The target is an HPF/RaiA family ribosome-associated protein from Alphaproteobacteria.

Target sequence: MFIQIHADNQIPSDNDRDTRLEEQIRQRLARFEGRITDVEVHVSDINGPRGGNADLRCSMEARINGIPPVAAIDEGNNIDRAVIGAAKKVVRAIDHQLGKLGDRKGH

Starting minibinder sequence: MEVKDKLKYKNFAAYLFDDGDIPFVFRNKKDGSSRVIFMSGDISIDEQLKFAKEQLSEYVPEEELDEFLERYREFIERR

Folding the sequences together gives this model.
Amino acid sequence: MFIQIHADNQIPSDNDRDTRLEEQIRQRLARFEGRITDVEVHVSDINGPRGGNADLRCSMEARINGIPPVAAIDEGNNIDRAVIGAAKKVVRAIDHQLGKLGDRKGH
Amino acid sequence: MEVKDKLKYKNFAAYLFDDGDIPFVFRNKKDGSSRVIFMSGDISIDEQLKFAKEQLSEYVPEEELDEFLERYREFIERR
Repeated sequence: MFIQIHADNQIPSDNDRDTRLEEQIRQRLARFEGRITDVEVHVSDINGPRGGNADLRCSMEARINGIPPVAAIDEGNNIDRAVIGAAKKVVRAIDHQLGKLGDRKGH
Repeated sequence: MEVKDKLKYKNFAAYLFDDGDIPFVFRNKKDGSSRVIFMSGDISIDEQLKFAKEQLSEYVPEEELDEFLERYREFIERR
């Protein structure tokens, strides 16, 4: 699966962080690796230059073979928490779409 | 995961899960497909509405989406 991470201008570039975030996303989405084609990740600073505390927001869109794309959004007090939270919600969204098929009979 | 509450309006649904997550589901009746977005309930209502509008406006008429989002805001603010 192809992962693109886009960070706000206010978030410094950091190659080691981006590699770590990609690995975290791959770990969370591992169950669906054969079905997910693309993941687009957007990270923004909620507080900006005036907020004081650095709160982060992450939105994520996943394109999946055979079903419409899903999207999720979360916040956290650091970039890792926001990204991981959004990835977990992407999993929930995919399960929701696929769970309809899995729930068609009593077991 | 259990659904604590839900709002349905025309082709839209929002589900409040007991852990605070909130899926919006839009179902296209013409082809039977659905669009799902998941939001943290910890995000402000204004940002939730902004995200929903950004993610769904290309798939539904803006007027129908705005009608649902108004009902959703009232639904959340009563809780």

All structures and outcomes here are computed rather than measured, and real binding may differ.

## Variant 1

In what direction, if any, would the binder substitutions Asp21 to Ala and Ile43 to Arg move binding from the baseline, here the starting design?

Prediction: Sharply downward, with no reliable pose. In the baseline, Asp21 forms salt bridges with target Lys89 and Arg92, while the loop residue Ile43 rests on target Ile73, Asp74 and Glu75. Losing the acid or burying a long, charged arginine could each be responsible.

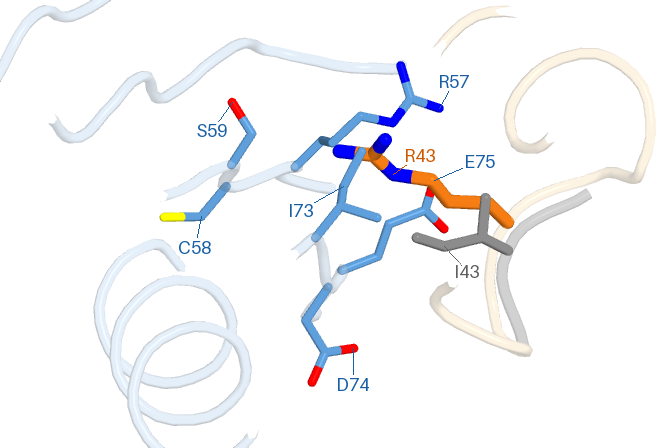
Ile43 to Arg, overlaid on the earlier pose near target Ile73, Asp74 and Glu75, with the old side chain gray, the new one orange and target residues blue. Dashes in these pictures mark polar contacts in a single prediction; some don't hold up in repeat predictions, and the text doesn't count them.

## Variant 2

Is there any binding benefit from Val36 to Tyr with Gln55 to Ser?

Prediction: None; the pair is a large liability. Binder Val36, in strand 4, pairs its backbone with target Ala71 and nestles against Ala93, His96 and Gln97 of a target helix. Tyrosine keeps the pairing but lies against Pro68 and Gln97, suggesting it is too bulky for valine's niche. Binder Ser55 also gives up glutamine's contact with target Ala71.

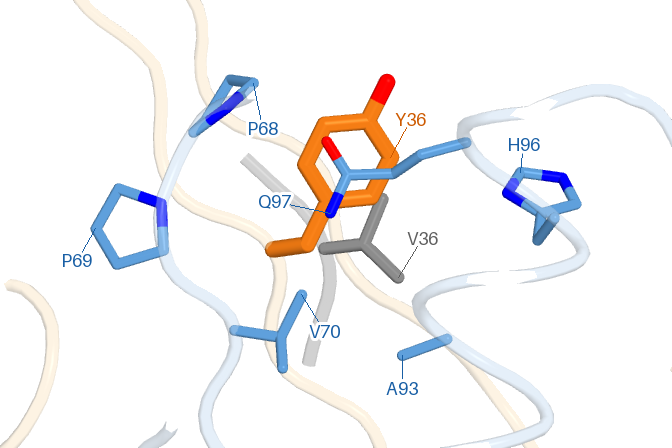
Val36 to Tyr, with target Pro68, Ala93, His96 and Gln97.

## Variant 3

Consider Met39 to Arg with Phe51 to Met. Do they raise, lower or preserve binding?

Prediction: They lower it greatly, and no dependable pose emerges. Binder Met39 in strand 4 and Phe51 in helix 1 both cover target Ile73, with Phe51 also spanning Ser59, Ala71 and Ala72. A charge may suit this largely nonpolar patch poorly, but the substitutions are not separated here.

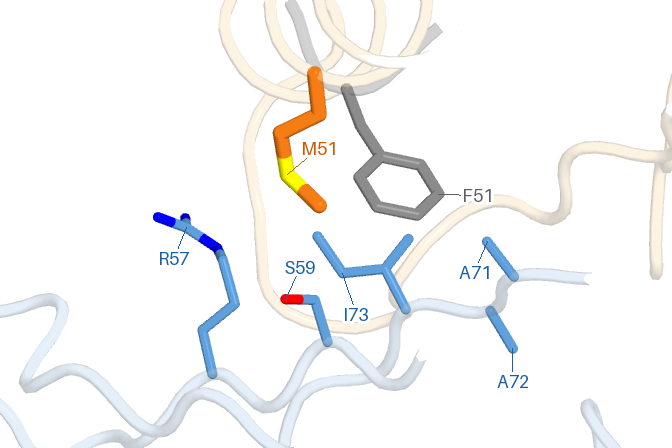
Phe51 to Met, overlaid on the earlier pose near target Ser59, Ala71, Ala72 and Ile73.

## Variant 4

What binding outcome is expected from Met1 to Pro with Phe38 to Met?

Prediction: Likely improved over the baseline, so both are carried forward. Binder Pro1 still touches target Arg92. Met38, in strand 4, retains the backbone bonds to target Ala71 and Ile73 and the packing against Lys89, Arg92 and Ala93. Flexible methionine may fit more comfortably, though these unchanged contacts do not explain the gain.

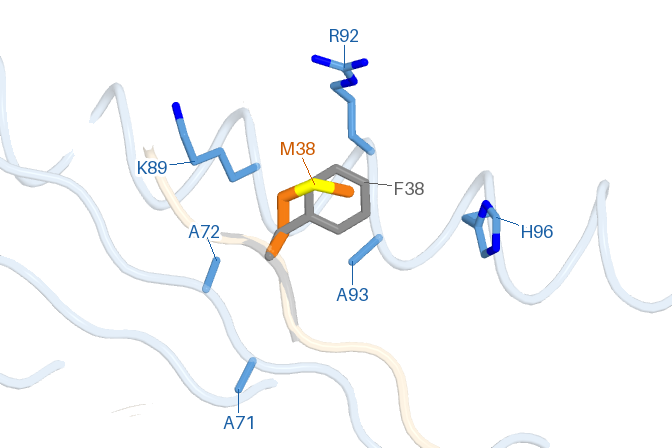
Phe38 to Met, with target Ala71, Lys89, Arg92 and Ala93.

## Variant 5

Which way, if any, would Tyr15 to Glu and Ile37 to Trp move binding?

Prediction: Steeply downward, without a trustworthy pose. Binder Ile37 sits against target Ala71, where tryptophan could crowd the paired strands. Tyr15, in strand 2, has no stable target contact, but replacing it might unsettle the binder's own sheet.

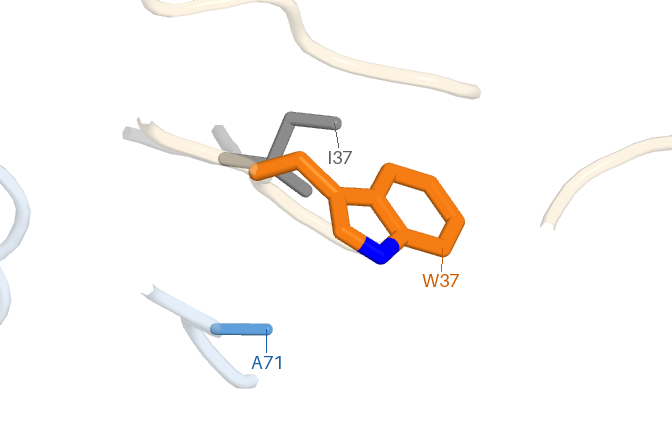
Ile37 to Trp, with target Ala71.

## Variant 6

Does Pro1 to Glu bring any binding benefit?

Prediction: No benefit, no harm, and Pro1 stays. The binder's first residue still lies against target Arg92 and now adds a salt bridge. That may be worth little because binder Asp19 and Asp21 already pair with this arginine.

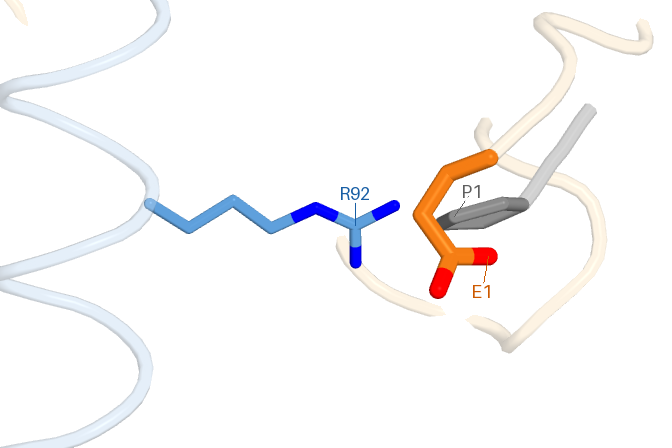
Pro1 to Glu, with target Arg92.

## Variant 7

Consider Asp21 to Glu with Arg27 to Gln, both in strand 3. Is binding raised, lowered or preserved?

Prediction: It is lowered. Binder Glu21 keeps aspartate's salt bridges to target Lys89 and Arg92. Gln27 loses a faint contact with target Leu101, and binder Ile37 slips off target Ala71. These small shifts leave the cause unclear.

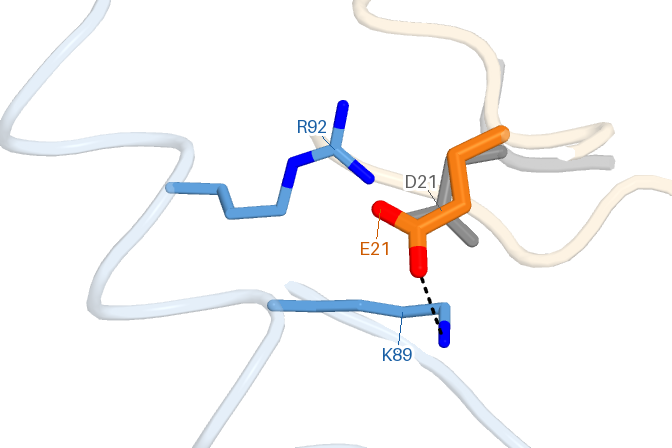
Asp21 to Glu, with target Lys89 and Arg92.

## Variant 8

How is binding expected to fare with Arg27 to Gln and Phe51 to Leu?

Prediction: Likely much impaired. Binder Leu51 touches target Arg57 and Ile73 but no longer covers Ser59, Ala71 and Ala72, and binder Val36 loses target Ala93. Branched leucine may fit this shallow surface poorly, although Gln27, again out of touch with target Leu101, could contribute.

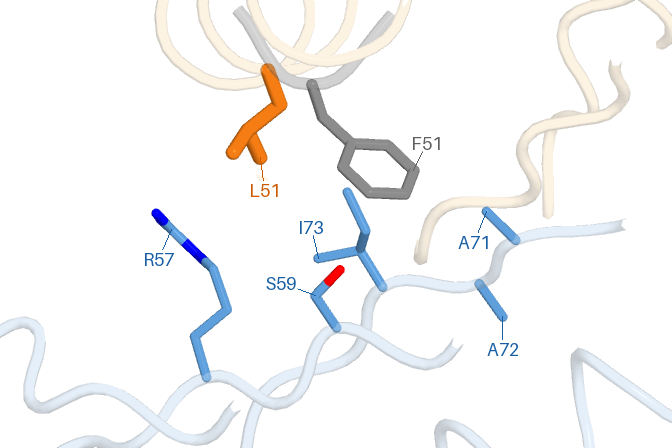
Phe51 to Leu, with target Arg57, Ser59, Ala71, Ala72 and Ile73.

## Variant 9

In what direction, if any, would Ser34 to Glu move binding?

Prediction: Upward, and Glu34 joins the baseline. Binder Ser34, in strand 4, hydrogen-bonds to target Gln97. Glutamate bonds to Gln97 through the backbone and reaches target Lys100, while binder Ser33 settles against target Pro68. An acid near lysine is plausibly favorable, though no salt bridge is modelled.

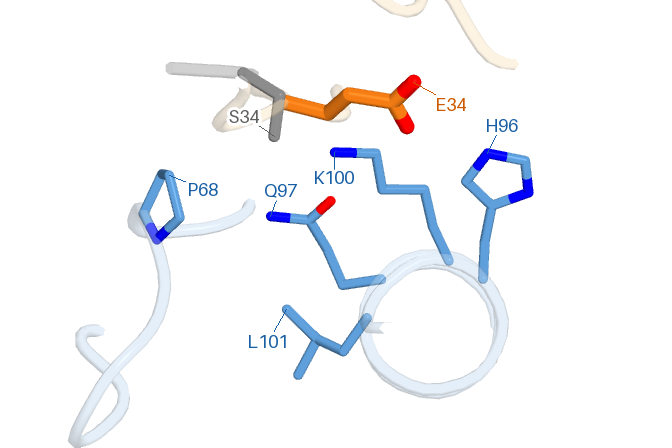
Ser34 to Glu, with target Pro68, Gln97 and Lys100.

## Variant 10

Is any binding benefit gained from Phe17 to Asp with Ile37 to Val?

Prediction: None; together they do considerable harm. Binder Phe17, in strand 2, lies against target Arg92. Aspartate trades that packing for a salt bridge, and binder Pro1 loses the arginine too. Val37 sits against target Ala71, which isoleucine only grazes in this baseline. Arg92 may need nonpolar cover more than another acid, but neither substitution is tested alone.

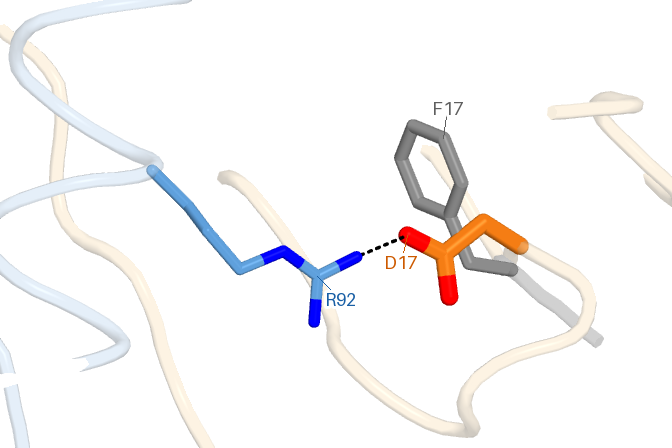
Phe17 to Asp, with target Arg92.

## Variant 11

Consider Glu34 to Trp. Does it raise, lower or preserve binding?

Prediction: It lowers it. Tryptophan keeps the backbone bond to target Gln97 and the contact with Lys100, while binder Ser40 loses its hydrogen bond to target Asp74. Since the local contacts survive, glutamate's charge may matter more than simply reaching the lysine.

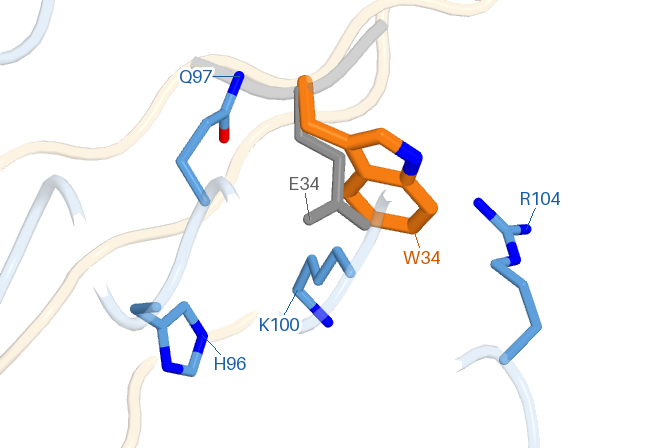
Glu34 to Trp, with target His96, Gln97, Lys100 and Arg104.

## Variant 12

What is the expected binding outcome of Asp42 to Lys?

Prediction: Likely comparable to the baseline, which keeps Asp42. This binder loop residue only brushes target Glu75, whereas lysine forms a salt bridge with Asp74 and a hydrogen bond to the Glu75 backbone. Such bonds at the interface's edge may barely repay the cost of displacing water and restraining the lysine.

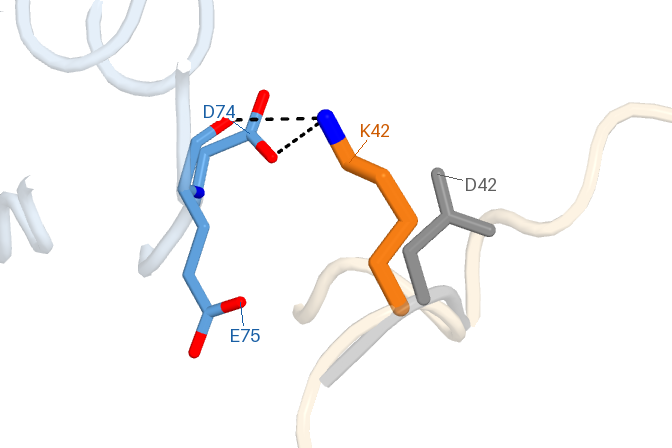
Asp42 to Lys, with target Asp74 and Glu75.

## Variant 13

Which way, if any, would Tyr59 to Leu shift binding?

Prediction: Neither way, and Tyr59 remains. Leucine, in binder helix 1, drops a marginal contact with target Pro69. Nearby contacts reshuffle: binder Arg35 loses its salt bridge to target Glu61, while binder Gln55 gains a hydrogen bond to it. The losses and gains seem to balance.

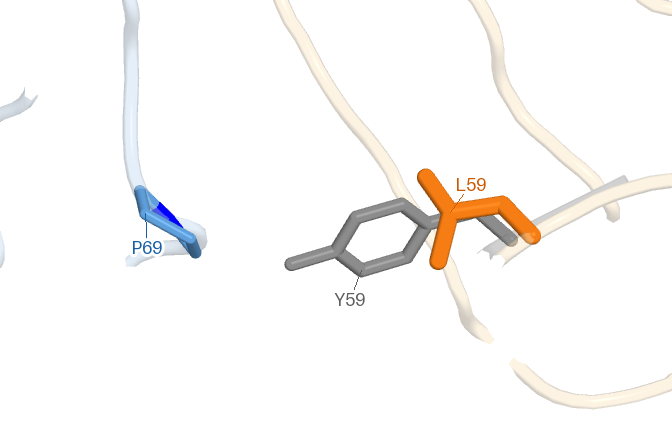
Tyr59 to Leu, with target Pro69.

## Variant 14

Would Glu34 to Leu with Ser40 to Tyr bring any binding benefit?

Prediction: None; they are a major liability. Binder Ser40, in strand 4, pairs its backbone with target Ile73 and hydrogen-bonds to Asp74. Tyrosine gives up these bonds and leans on target Lys89. Binder Leu34 retains its contacts with target Gln97 and Lys100 but lacks the charge, so either substitution could hurt.

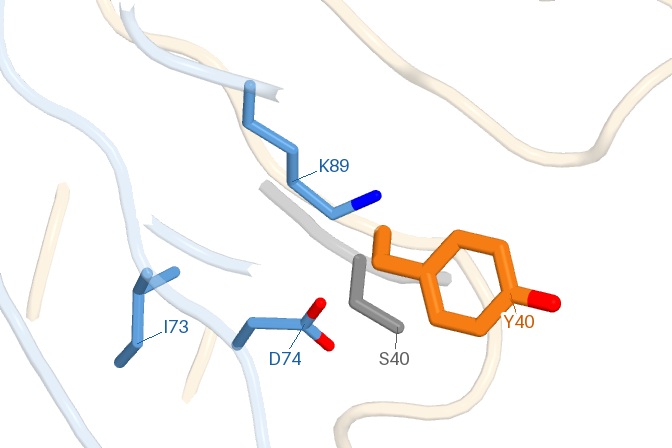
Ser40 to Tyr, with target Ile73, Asp74 and Lys89.

## Variant 15

Consider Ser40 to Gln alone. Is binding raised, lowered or preserved?

Prediction: It is lowered. Glutamine touches target Asp74 and Lys89 but, like tyrosine, forfeits the hydrogen bonds to Ile73 and Asp74. Binder Met39 also leaves target Ile73. A small side chain here apparently lets the strands stay close enough to pair.

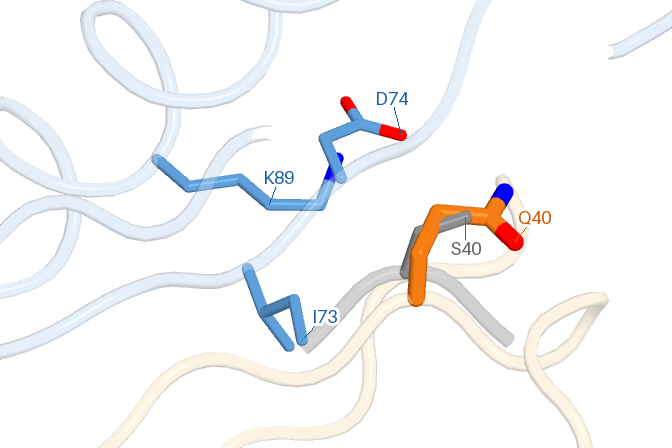
Ser40 to Gln, with target Ile73, Asp74 and Lys89.

## Variant 16

What should be expected for binding from Asp19 to His with Phe51 to Trp?

Prediction: Likely severely impaired. Histidine removes a binder loop's salt bridge to target Arg92, and binder Pro1 and Phe17 lose that arginine as well. Trp51 keeps phenylalanine's contacts and adds a hydrogen bond to target Ser59. The contacts point toward damage around Arg92, without clearing the bulkier tryptophan.

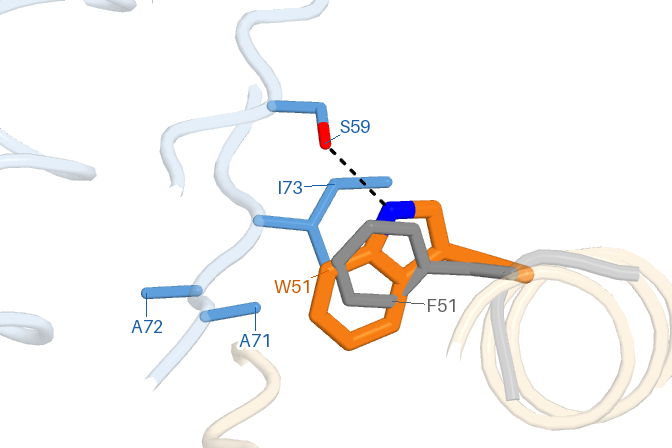
Phe51 to Trp, with target Ser59, Ala71, Ala72 and Ile73.

## Variant 17

In what direction, if any, would Pro23 to Met and Ile43 to Val move binding?

Prediction: Upward, and both enter the baseline. Binder Pro23, in strand 3, makes no lasting target contact, whereas methionine reaches target His96, which binder Val36 now leaves. Val43 keeps isoleucine's contacts with target Ile73, Asp74 and Glu75. The new packing, or relieving a strand of proline, may help, but the credit cannot be divided.

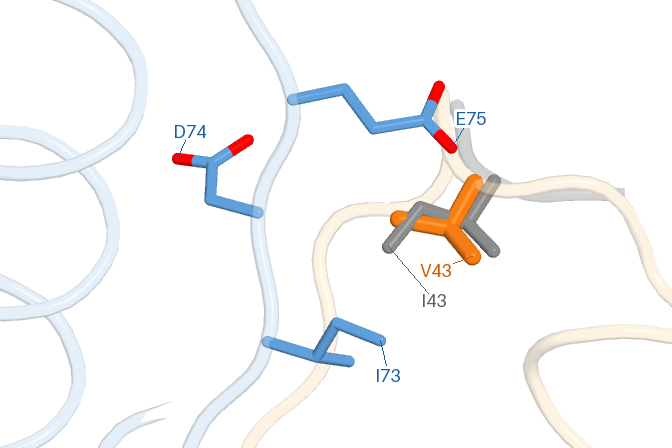
Ile43 to Val, with target Ile73, Asp74 and Glu75.

## Variant 18

Is there a binding benefit from Phe17 to Leu with Phe51 to Asn?

Prediction: No, the pair is a liability. Binder Leu17 scarcely reaches target Arg92. Asn51 holds on to target Ile73 but abandons Ser59, Ala71 and Ala72, as might be expected of a short, polar side chain on a mostly nonpolar surface.

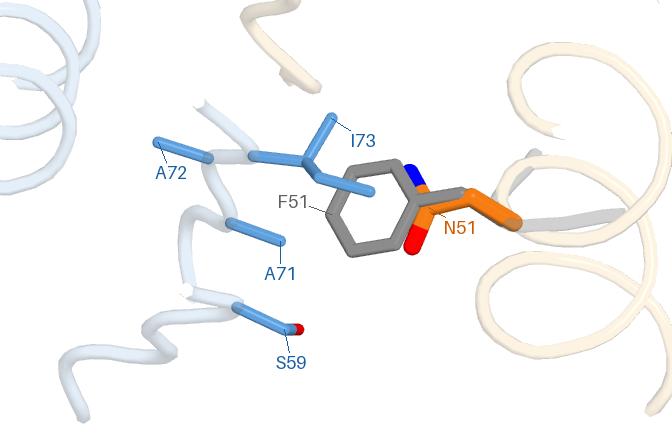
Phe51 to Asn, with target Ser59, Ala71, Ala72 and Ile73.

## Variant 19

Consider Phe17 to Leu with Phe51 to Met. Do they raise, lower or preserve binding?

Prediction: They preserve it, and the baseline is unchanged. Binder Leu17 rests on target Arg92, and Met51 covers target Ser59, Ala71, Ala72 and Ile73 as phenylalanine does, though binder Arg35 loses its salt bridge to target Glu61. Only position 51 differs from variant 18, implicating asparagine there. Methionine's tolerance also casts suspicion on Arg39 in variant 3.

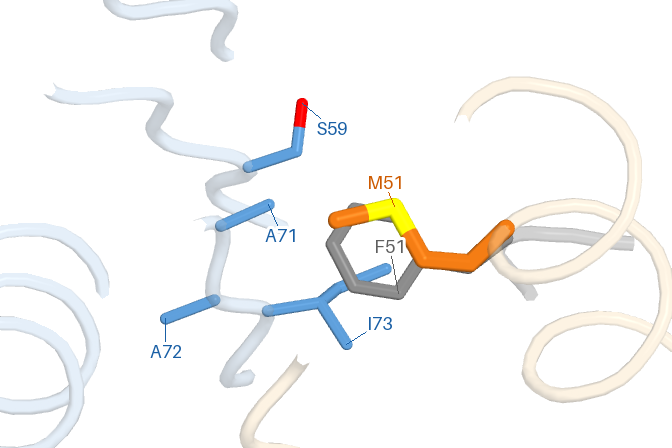
Phe51 to Met, with target Ser59, Ala71, Ala72 and Ile73.

## The final design

The best design overall is variant 17, carrying Met1 to Pro, Pro23 to Met, Ser34 to Glu, Phe38 to Met and Ile43 to Val. It is predicted to bind far better than the start, with a confidently modelled interface.

Final sequence: PEVKDKLKYKNFAAYLFDDGDIMFVFRNKKDGSERVIMMSGDVSIDEQLKFAKEQLSEYVPEEELDEFLERYREFIERR

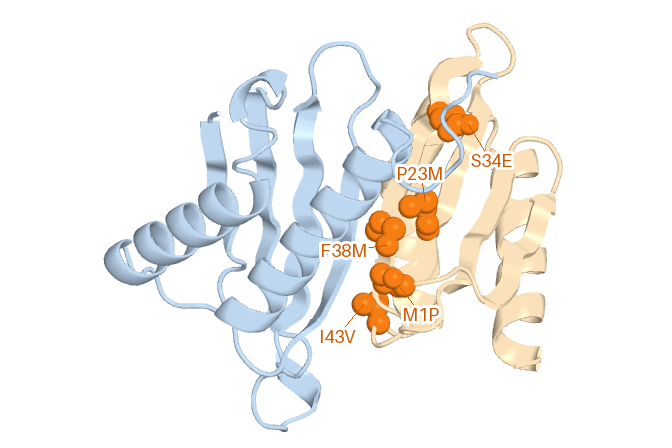
The final complex, with the target pale blue, the binder pale orange and side chains that differ from the start as orange spheres.

## What the target wants

The predictions favor a binder strand that pairs with the target's backbone at Ala71 and Ile73, through binder positions 36, 38 and 40. The preferred side chains there are a compact valine, a nonpolar methionine and a small serine, respectively.

On the target's sheet, they favor nonpolar cover around Ile73: methionine at binder position 39, valine or isoleucine at 43, and phenylalanine or methionine at 51, spanning target Ser59, Ala71 and Ala72.

Along the target's helix, they favor a mix of charge and packing. Acids at binder positions 19 and 21 meet target Arg92 and Lys89, phenylalanine or leucine at 17 covers Arg92, methionine at 23 reaches His96, and glutamate at 34 sits by Gln97.

Larger side chains at binder position 40 and tryptophan at 34 are predicted to weaken binding, as is asparagine at 51 compared with methionine. Bulk at 36 or 37, arginine at 39 or 43, leucine at 51 and loss of the acids at 19 or 21 also look risky, though each appears only alongside another substitution. Extra salt bridges from binder positions 1 and 42 bring no predicted gain.